# Computed Binding of Nanobody Variants to UPF0235 Protein ENJ84_07720

A phenylalanine near the C-terminal end of the target dominates this site: its aromatic ring offers a broad greasy surface, and several separate parts of the binder converge on it. The target is the UPF0235 protein ENJ84_07720, and the binder is a nanobody. No affinity has been measured here; the structures and the binding outcomes are all computed predictions.

Target sequence: MEKHYEWIGNDLVLKIRTVPRASRDHVGQLVGDRIKIHITAPPVEGKANKYLRKFLSKQFKVAPSNITLLSGETHRDKRLKIPAPQKIPEPFFIQKHH

Starting nanobody sequence: QVKLEESGGGSVQTGGSLRLTCAASGRTSSIVVTGWFRQAPGKEREFVSGIISSGRPLGYADSVKGRFTISRDNAKNTVDLQMNSLKPEDTAIYYCAAQVASDDEDPGGATVYWGQGTQVTVSS

Predicted starting complex, target first:
Amino acid sequence: MEKHYEWIGNDLVLKIRTVPRASRDHVGQLVGDRIKIHITAPPVEGKANKYLRKFLSKQFKVAPSNITLLSGETHRDKRLKIPAPQKIPEPFFIQKHH
Amino acid sequence: QVKLEESGGGSVQTGGSLRLTCAASGRTSSIVVTGWFRQAPGKEREFVSGIISSGRPLGYADSVKGRFTISRDNAKNTVDLQMNSLKPEDTAIYYCAAQVASDDEDPGGATVYWGQGTQVTVSS
Repeated sequence: MEKHYEWIGNDLVLKIRTVPRASRDHVGQLVGDRIKIHITAPPVEGKANKYLRKFLSKQFKVAPSNITLLSGETHRDKRLKIPAPQKIPEPFFIQKHH
Repeated sequence: QVKLEESGGGSVQTGGSLRLTCAASGRTSSIVVTGWFRQAPGKEREFVSGIISSGRPLGYADSVKGRFTISRDNAKNTVDLQMNSLKPEDTAIYYCAAQVASDDEDPGGATVYWGQGTQVTVSS
């Protein structure tokens, strides 16, 4: 599908584009089949992924260690799996599952 | 600045149909996605369906799939939700929401504007 998200069972798979060096962590605009995530991390290898997990953990109410990076370890465009999220924030425009 | 006005709500019997319209005005060229959310009494507001500015739907909530159709009219700057085969469970306040791109790409990302909502009541 050409959406920024997909449900696989109870797990949410997100397609994102990270935007580092933001003044604050926040959800950005949809671009094609991705959603921008602005993070305060510097654009240094490894740091963006940690900041991203922390942000998504707070947004979807899951532990950061349970969020799996499926692709895009060293790229701005990433796919992540968020297991059984407890909350779906409205700015993501994601249908609730179950 | 974008303003959203919903119309088309009302009361219908189970099995009936309603067409909701979201009319956008203001800087509508910056709209990236327009969607419908609904909030039933005592529940959190949930995403129903959305449509991107190119006209491609973002999908539908499972509970409305096959019954609801989202569409847009670029000439009128409107997004419609055609609701068929309505059930009492569809009773809610329906809100239009639009994500508008920021001129400054990084600091705000995007802003979500909301309409005031329109009541849909489906009686058994």

Residues are numbered sequentially along each chain. The phenylalanine is target Phe93. In the starting model, binder Val33, Phe37, Phe47, Gln99 and Val112 all pack against it. Around this center, binder Arg45 forms a salt bridge with target Glu90, binder Val32 and Val33 cover target Leu30, and the side chain of binder Gln99 hydrogen-bonds to the backbone of target Gly28 and Leu30. In each variant below, replacements are made in the template, the best design so far.

## 1. Positions 33 and 58

This variant carries glycine in place of Val33 and alanine in place of Leu58. Val33 (CDR1) packs on target Leu30 and Phe93; Leu58 (CDR2) lies loosely near Lys3, Tyr5 and Leu30. The association with the target is predicted to be strongly disfavored relative to the template, which stays unchanged. The model finds no dependable placement for the variant. Both replacements remove hydrophobic bulk, a likely cause, though their effects cannot be separated.

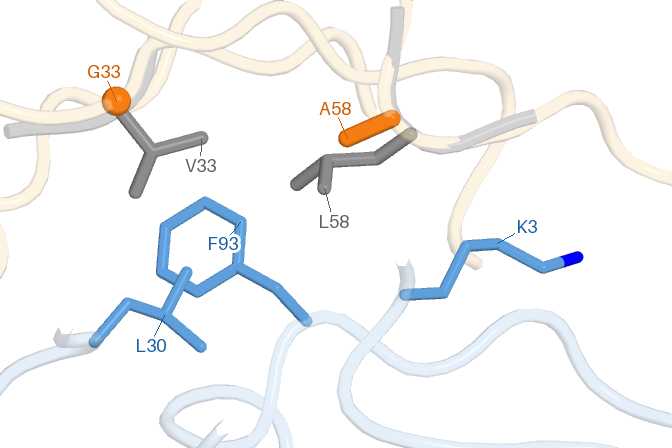
Glycine at 33 and alanine at 58 (orange) laid onto the earlier pose over the old side chains (gray), with target Lys3, Leu30 and Phe93 in blue. Each close-up shows one of several predicted models, with close polar atoms joined by dashes; only those that persist from model to model count as bonds in the text.

## 2. Position 102

The replacement is aspartate in place of Ser102, a CDR3 residue that only grazes target Gln29. With it, the complex is expected to be more stable, and aspartate is carried forward. Asp102 packs on Gln29 and hydrogen-bonds with it through both backbone and side chain. It also forms a salt bridge with target Lys36 and a hydrogen bond to His38. The likely gain is a negative charge placed beside a basic patch.

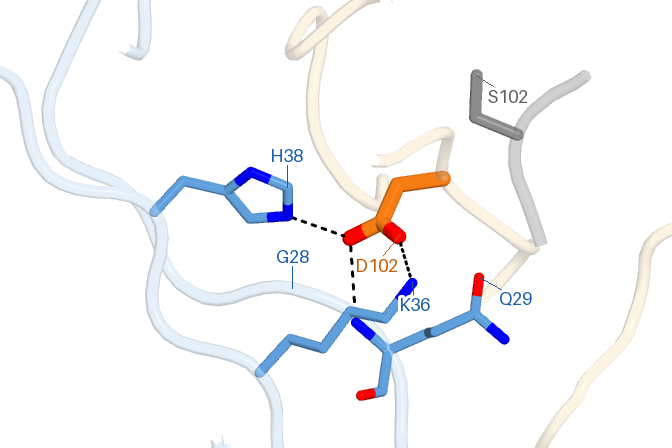
Aspartate in place of Ser102, with target Gly28, Gln29, Lys36 and His38.

## 3. Positions 32, 33 and 99

Three replacements arrive together: asparagine in place of Val32, isoleucine in place of Val33, and methionine in place of Gln99. Val32 packs on target Gln29 and Leu30, Val33 on Leu30 and Phe93. Gln99 packs on Gln29 and Phe93 and hydrogen-bonds to the backbone of Gly28 and Leu30. The predicted binding verdict is improved, and all three are carried forward. Asn32 gains a side-chain hydrogen bond to the Leu30 backbone, and Ile33 keeps its predecessor's contacts. Met99 retains the packing but gives up the hydrogen bonds, and Asp102 loses its bond to His38. The contacts do not show which replacement helps.

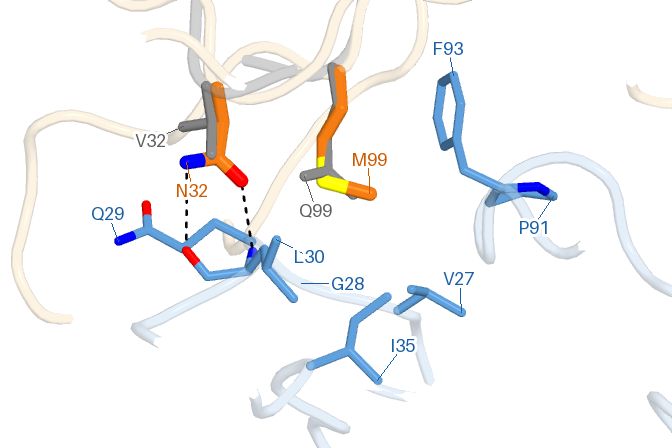
Asparagine in place of Val32 and methionine in place of Gln99, with target Val27, Gly28, Gln29, Leu30, Ile35, Pro91 and Phe93.

## 4. Position 35

Methionine in place of Gly35 puts a long side chain in CDR1, where the glycine just reaches target Phe93. This replacement is predicted to leave the binder's hold on the target much looser, so Gly35 stays. No reliable pose emerges. The probable reason is size: a glycine site so near the Phe93 cluster may have no room for a side chain.

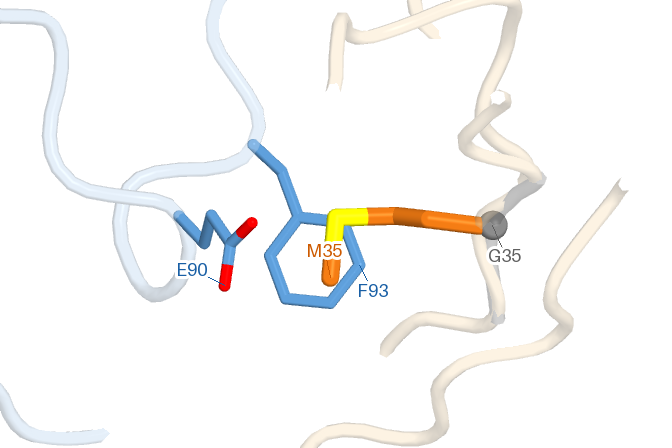
Methionine in place of Gly35, laid onto the earlier pose, with target Glu90 and Phe93.

## 5. Position 59

Here leucine takes the place of Gly59, a CDR2 residue lying lightly against target Lys3 and Gln95. The association with the target is predicted to be disfavored relative to the template, and Gly59 is kept. Leu59 makes only glancing contact with Lys3 and His4. Asp62 gains hydrogen bonds to Gln95, but Asn32 loses its packing on Leu30, and Ala97 and Val112 lose theirs on Phe93. The added bulk may shift the binder away from its central contacts.

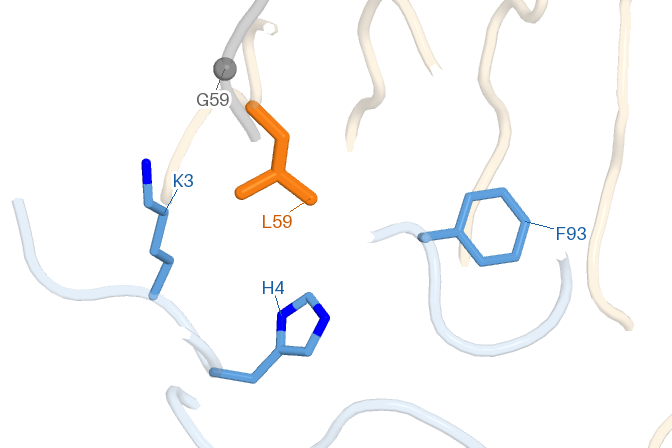
Leucine in place of Gly59, with target Lys3, His4 and Phe93.

## 6. Position 99, tyrosine

Tyrosine in place of Met99 tests an aromatic ring where methionine packs on target Gln29 and Phe93. With this replacement, the complex is expected to be far less stable, and Met99 remains. The model yields no trustworthy arrangement. Tyrosine is bulkier and stiffer than methionine, so a poor fit in this CDR3 position is the likeliest explanation.

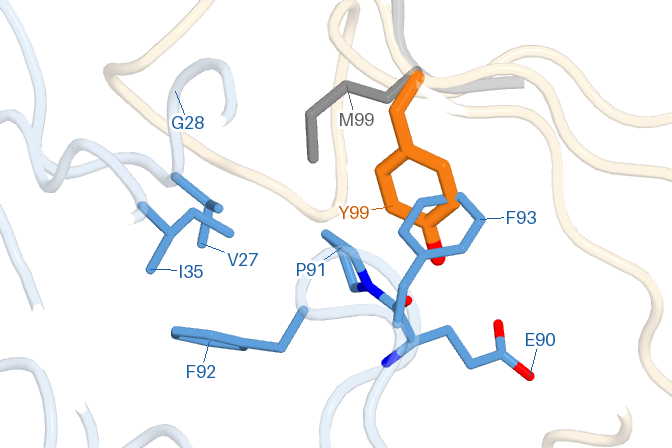
Tyrosine in place of Met99, laid onto the earlier pose, with target Val27, Gly28, Ile35, Glu90, Pro91, Phe92 and Phe93.

## 7. Positions 33, 35 and 59

This variant combines alanine in place of Ile33, leucine in place of Gly35 and aspartate in place of Gly59. Ile33 packs on target Leu30 and Phe93; Gly35 sits close to Phe93, and Gly59 near Lys3 and Gln95. The predicted binding verdict is much worsened, and the template stands. The pose is unreliable, so individual effects cannot be read from it. Lost bulk at 33 and added bulk at 35 are both plausible contributors.

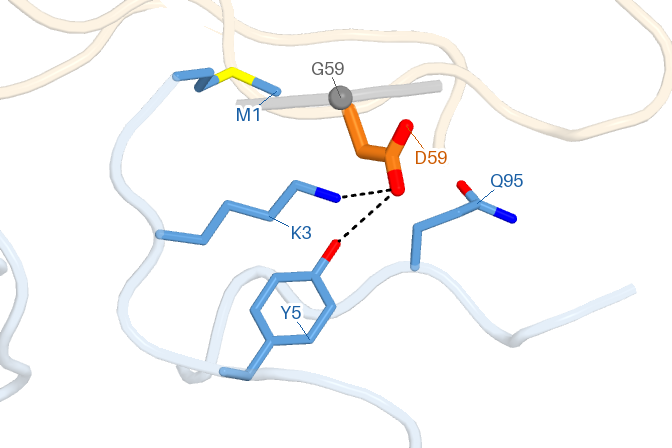
Aspartate in place of Gly59, with target Met1, Lys3, Tyr5 and Gln95.

## 8. Positions 59, 108 and 109

Leucine replaces both Gly59 and Gly108, and tyrosine replaces Gly109. Gly59 lies near target Lys3 and Gln95; Gly108 skims Arg24 and His26; Gly109 skims His26, Gly28 and His38. Together these replacements are predicted to leave the binder's hold much looser, and none is retained. No placement can be trusted. Three glycines gain bulk at once, which probably crowds the interface, but the share of each is unknown.

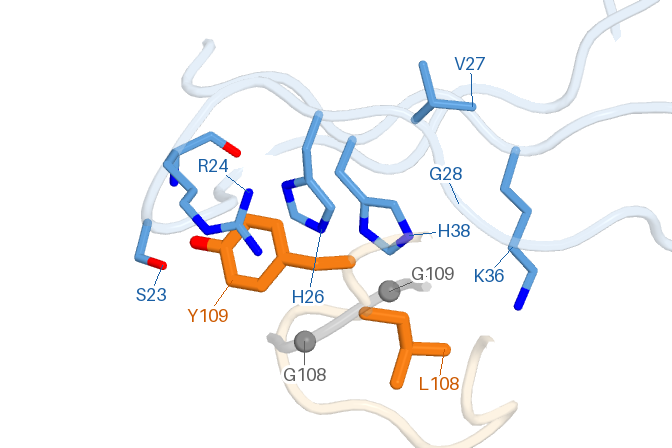
Leucine in place of Gly108 and tyrosine in place of Gly109, laid onto the earlier pose, with target Ser23, Arg24, His26, Val27, Gly28, Lys36 and His38.

## 9. Positions 56 and 99, tyrosine and glutamate

The replacements are tyrosine in place of Arg56 and glutamate in place of Met99. Arg56 (CDR2) hovers near target Met1, Glu2, Lys3 and Gly32, while Met99 packs on Gln29 and Phe93. For this binder, the association with the target is predicted to be strongly disfavored, and the template is unchanged. Again no firm pose results. A negative charge against the Phe93 ring is a likely liability, though Tyr56 may contribute.

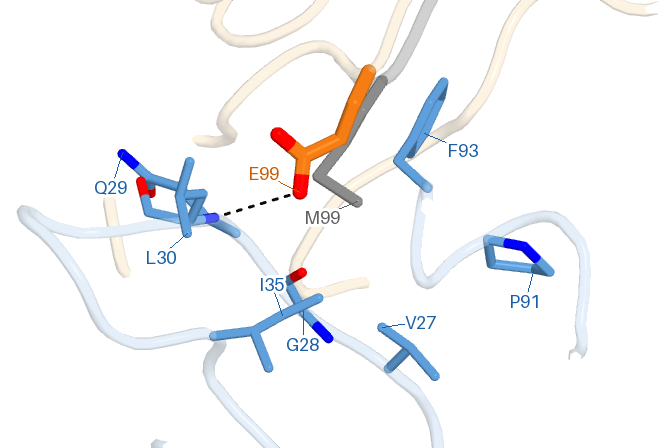
Glutamate in place of Met99, with target Val27, Gly28, Gln29, Leu30, Ile35, Pro91 and Phe93.

## 10. Positions 35, 58 and 107

Lysine replaces Gly35, methionine replaces Leu58 and isoleucine replaces Pro107. Gly35 approaches target Phe93, Leu58 lies near Lys3, Tyr5 and Leu30, and the Pro107 backbone hydrogen-bonds to His26. The complex is expected to be far less stable, and all three replacements are dropped. The model offers no secure contacts. A long, charged side chain at 35 is the most suspect change, but this combination does not isolate it.

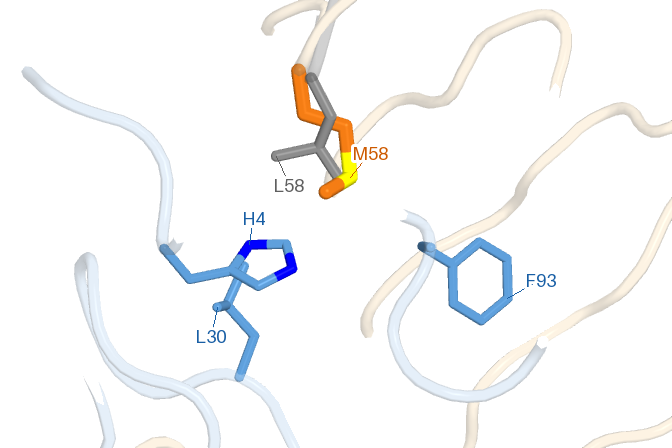
Methionine in place of Leu58, laid onto the earlier pose, with target His4, Leu30 and Phe93.

## 11. Positions 33 and 108

Alanine replaces Ile33, which packs on target Leu30 and Phe93, and aspartate replaces Gly108, which passes near Arg24 and His26. The predicted binding verdict is worsened, and the template is kept. Asp108 forms a salt bridge with Lys36 and backbone hydrogen bonds with Gln29 and His38. Ala33, however, barely reaches Leu30 and Phe93, and Ala97 and Val112 lose their packing on Phe93. The new polar contacts seem not to repay the lost hydrophobic ones.

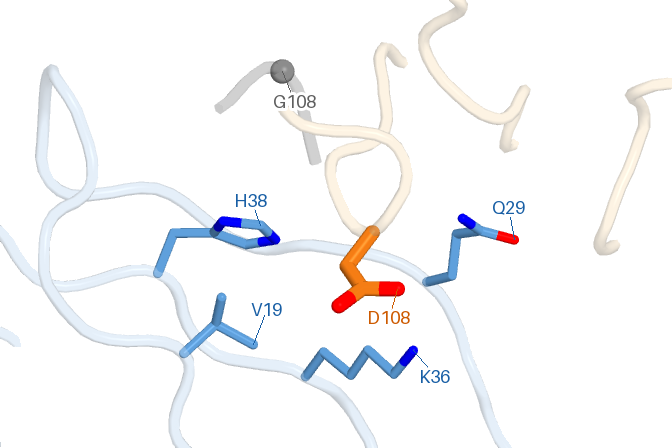
Aspartate in place of Gly108, with the old binder laid onto the new pose and target Val19, Gln29, Lys36 and His38.

## 12. Positions 56 and 99, aspartate and tryptophan

Aspartate replaces Arg56, which lies near target Met1, Glu2, Lys3 and Gly32, and tryptophan replaces Met99, which packs on Gln29 and Phe93. The pair is predicted to leave the binder's hold on the target much looser; neither is adopted. No dependable pose forms. Tryptophan's size may be too great for position 99, but the part played by Asp56 is unresolved.

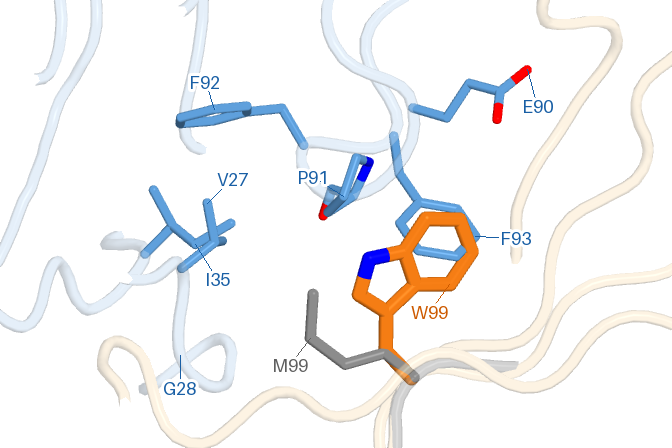
Tryptophan in place of Met99, laid onto the earlier pose, with target Val27, Gly28, Ile35, Glu90, Pro91, Phe92 and Phe93.

## 13. Position 110

Valine in place of Ala110 slightly enlarges a CDR3 side chain that packs on target Gly28 and Gln29. The association with the target is predicted to be on par with the template, and Ala110 is kept. Val110 preserves both contacts. Elsewhere, Val48, Arg56 and Leu58 gain hydrogen bonds, while Asn32 loses its packing on Leu30. The small hydrophobic change appears to be tolerated.

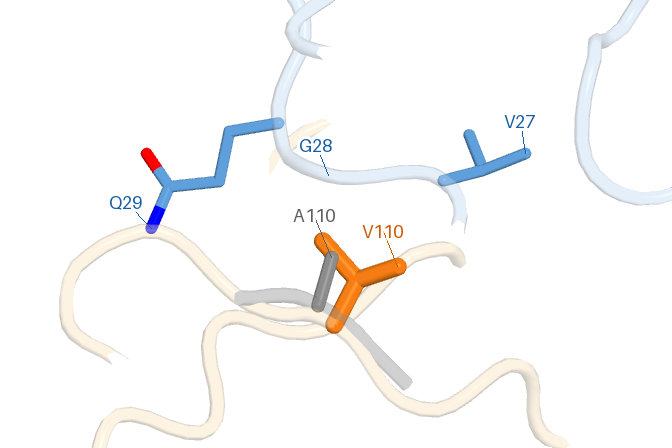
Valine in place of Ala110, with target Val27, Gly28 and Gln29.

## 14. Positions 52 and 56

Threonine replaces Ile52, which touches target Leu30 lightly, and valine replaces Arg56, which lies near Met1, Glu2, Lys3 and Gly32 without a firm bond. The complex is expected to be more stable, and both replacements are carried forward. Val56 packs on Met1, Leu58 now packs on Lys3, and the Gly59 backbone hydrogen-bonds to Tyr5. Thr52 contacts change little. Matching a hydrophobic side chain to Met1 may help, although the two replacements are not separated.

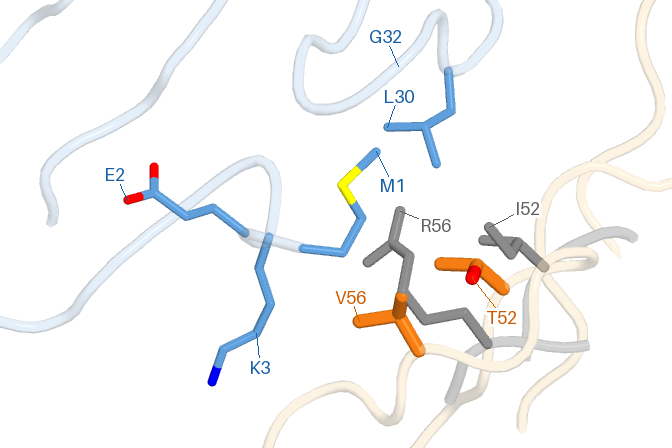
Valine in place of Arg56 and threonine in place of Ile52, with target Met1, Glu2, Lys3, Leu30 and Gly32.

## 15. Positions 52 and 99

Asparagine replaces Thr52, which lies lightly on target Leu30, and leucine replaces Met99, which packs on Gln29 and Phe93. The predicted binding verdict is much worsened, and the template stays. Leu99 holds Phe93 but loses Gln29. Leu58 loses its packing on Lys3 and His4, and Gly59 its hydrogen bond to Tyr5. Leucine's shorter reach may matter, yet these changes hardly account for so large a drop.

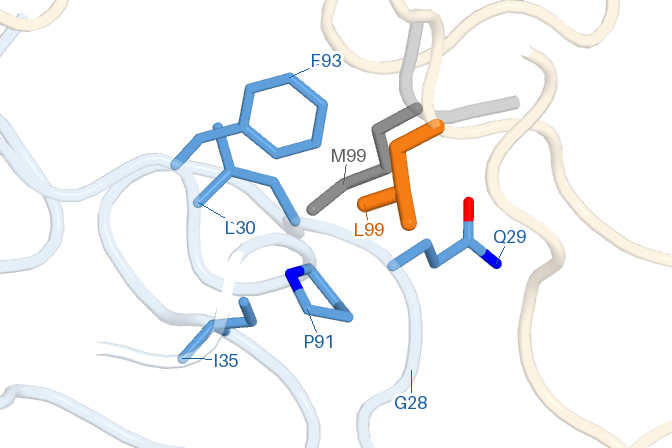
Leucine in place of Met99, with target Gly28, Gln29, Leu30, Ile35, Pro91 and Phe93.

## 16. Position 112

Tyrosine in place of Val112 brings a large aromatic group to a CDR3 position that packs on target Pro91 and Phe93. It is predicted to leave the binder's hold looser than the template's, so Val112 remains. Tyr112 keeps both contacts, adds packing on Glu90 and hydrogen-bonds to its backbone, while Ala110 loses Gln29. The local contacts look richer and do not explain the result.

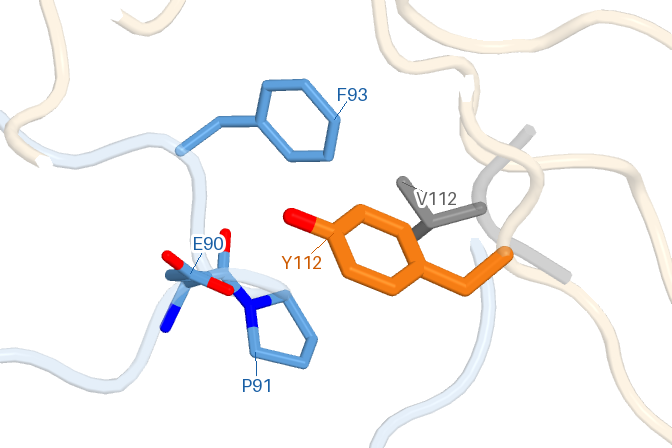
Tyrosine in place of Val112, with target Glu90, Pro91 and Phe93.

## 17. Positions 99 and 107

Glutamine replaces Met99, which packs on target Gln29 and Phe93, and glutamine also replaces Pro107, which has no steady contact in the current template. The association with the target is predicted to be favored over the template, and both are carried forward. Gln99 keeps the packing and regains side-chain hydrogen bonds to the Gly28 and Leu30 backbone. The Gln107 backbone bonds to His38, while Asn32 loses its Leu30 contacts. The restored polar bonds plausibly help, but the credit is shared.

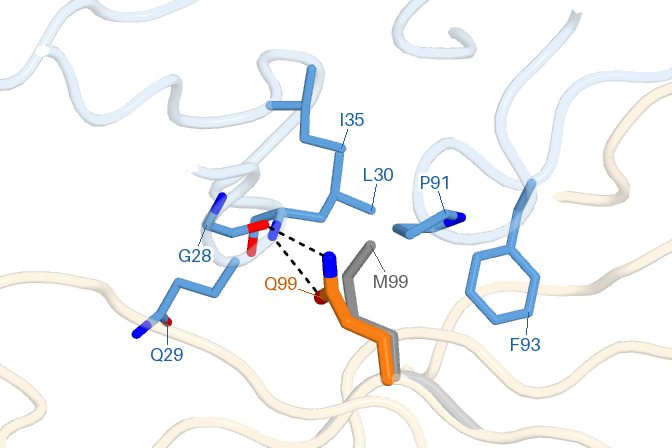
Glutamine in place of Met99, with target Gly28, Gln29, Leu30, Ile35, Pro91 and Phe93.

## 18. Positions 58 and 59

Phenylalanine replaces Leu58, which packs on target Lys3 and His4, and alanine replaces Gly59, whose backbone hydrogen-bonds to Tyr5. The complex is expected to be far less stable, and the template is retained. Phe58 packs on His4 and Phe93 but leaves Lys3; Ala59 loses the Tyr5 bond. Glu44 gains a salt bridge with Lys96, while Asp62 loses its bond to the His98 backbone. Extra bulk probably disturbs this tight stretch of CDR2.

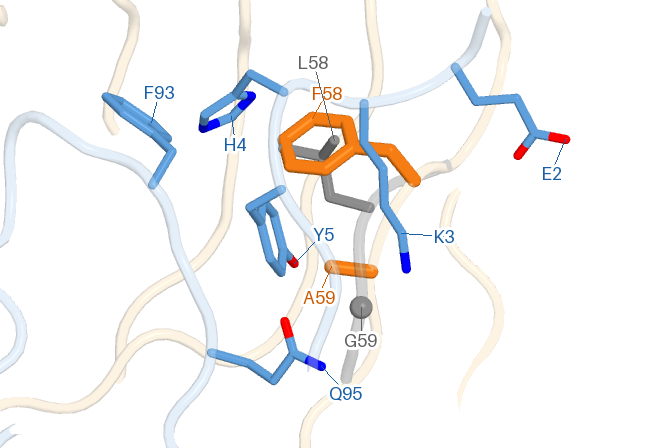
Phenylalanine in place of Leu58 and alanine in place of Gly59, with target Glu2, Lys3, His4, Tyr5, Phe93 and Gln95.

## 19. Positions 59, 98 and 99

Tyrosine replaces Gly59, glycine replaces Ala98 and methionine replaces Gln99. The Gly59 backbone bonds to target Tyr5, Ala98 grazes Phe93, and Gln99 packs on Gln29 and Phe93 while bonding to the Gly28 and Leu30 backbone. The predicted binding verdict is much worsened, and none is adopted. No reliable pose appears. Bulk at 59 and lost hydrogen bonds at 99 are possible causes, but they remain entangled.

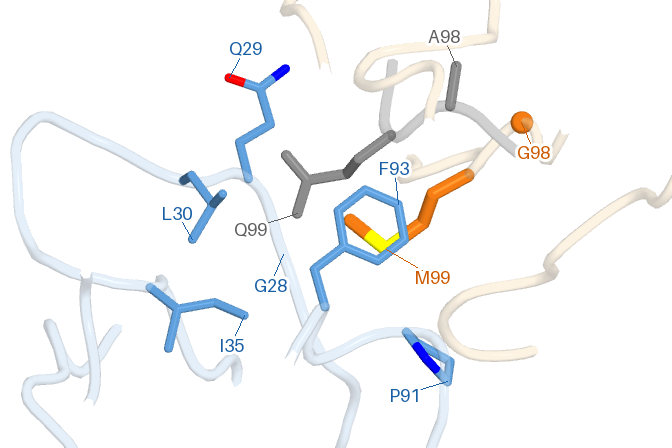
Methionine in place of Gln99 and glycine in place of Ala98, with target Gly28, Gln29, Leu30, Ile35, Pro91 and Phe93.

## The final design and what the target wants

The best design overall is the template from the variant with glutamine at 99 and 107. Against the start it carries Asn32, Ile33, Thr52, Val56, Asp102 and Gln107; position 99 is glutamine again. Its predicted advantage over the start is large.

Final nanobody sequence: QVKLEESGGGSVQTGGSLRLTCAASGRTSSINITGWFRQAPGKEREFVSGITSSGVPLGYADSVKGRFTISRDNAKNTVDLQMNSLKPEDTAIYYCAAQVADDDEDQGGATVYWGQGTQVTVSS

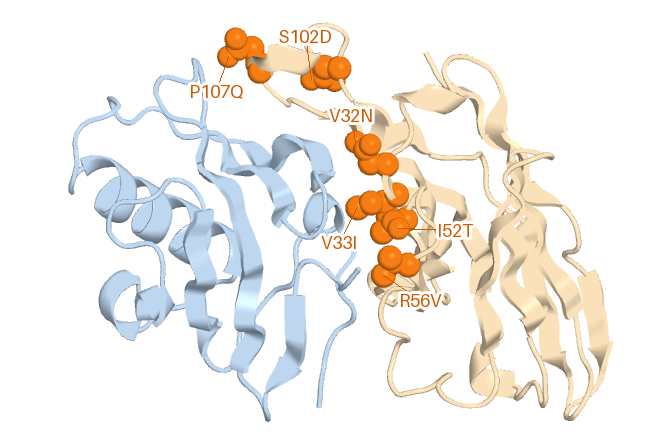
The whole final complex, with the target in pale blue, the binder in pale orange, and the side chains that differ from the start as orange spheres.

The predictions favor a compact hydrophobic core around target Phe93, Leu30 and Pro91. Binder position 33 wants a branched aliphatic side chain: isoleucine serves in the best design, while both variants with alanine and the one with glycine fare worse, always in company. Val112 suits its place, and tyrosine there, tested alone, is disfavored. Phe37 and Phe47 also cover Phe93, and Arg45 pairs with Glu90, but these three are never varied.

Position 99 favors a slim, flexible side chain. Glutamine packs on Phe93 and bonds to the target backbone; methionine also serves in some templates. Tyrosine fails alone, and tryptophan, glutamate and leucine fail in combinations.

Glycine is favored at 35 and 59. Methionine at 35 and leucine at 59 are each disfavored alone, and every other replacement tried there accompanies a poorer prediction. Leucine is the safest choice at 58, and a small hydrophobic residue at 56 suits Met1, though neither preference is isolated.

Toward Lys36 and His38, an acidic residue at 102 is favored by a direct test, even though the final model shows no steady contact for it. Acidity at 108 comes with a salt bridge but no demonstrated benefit. Above all, the predictions advise against trading contact with Phe93 for new polar bonds at the edge, or crowding the glycines beside it.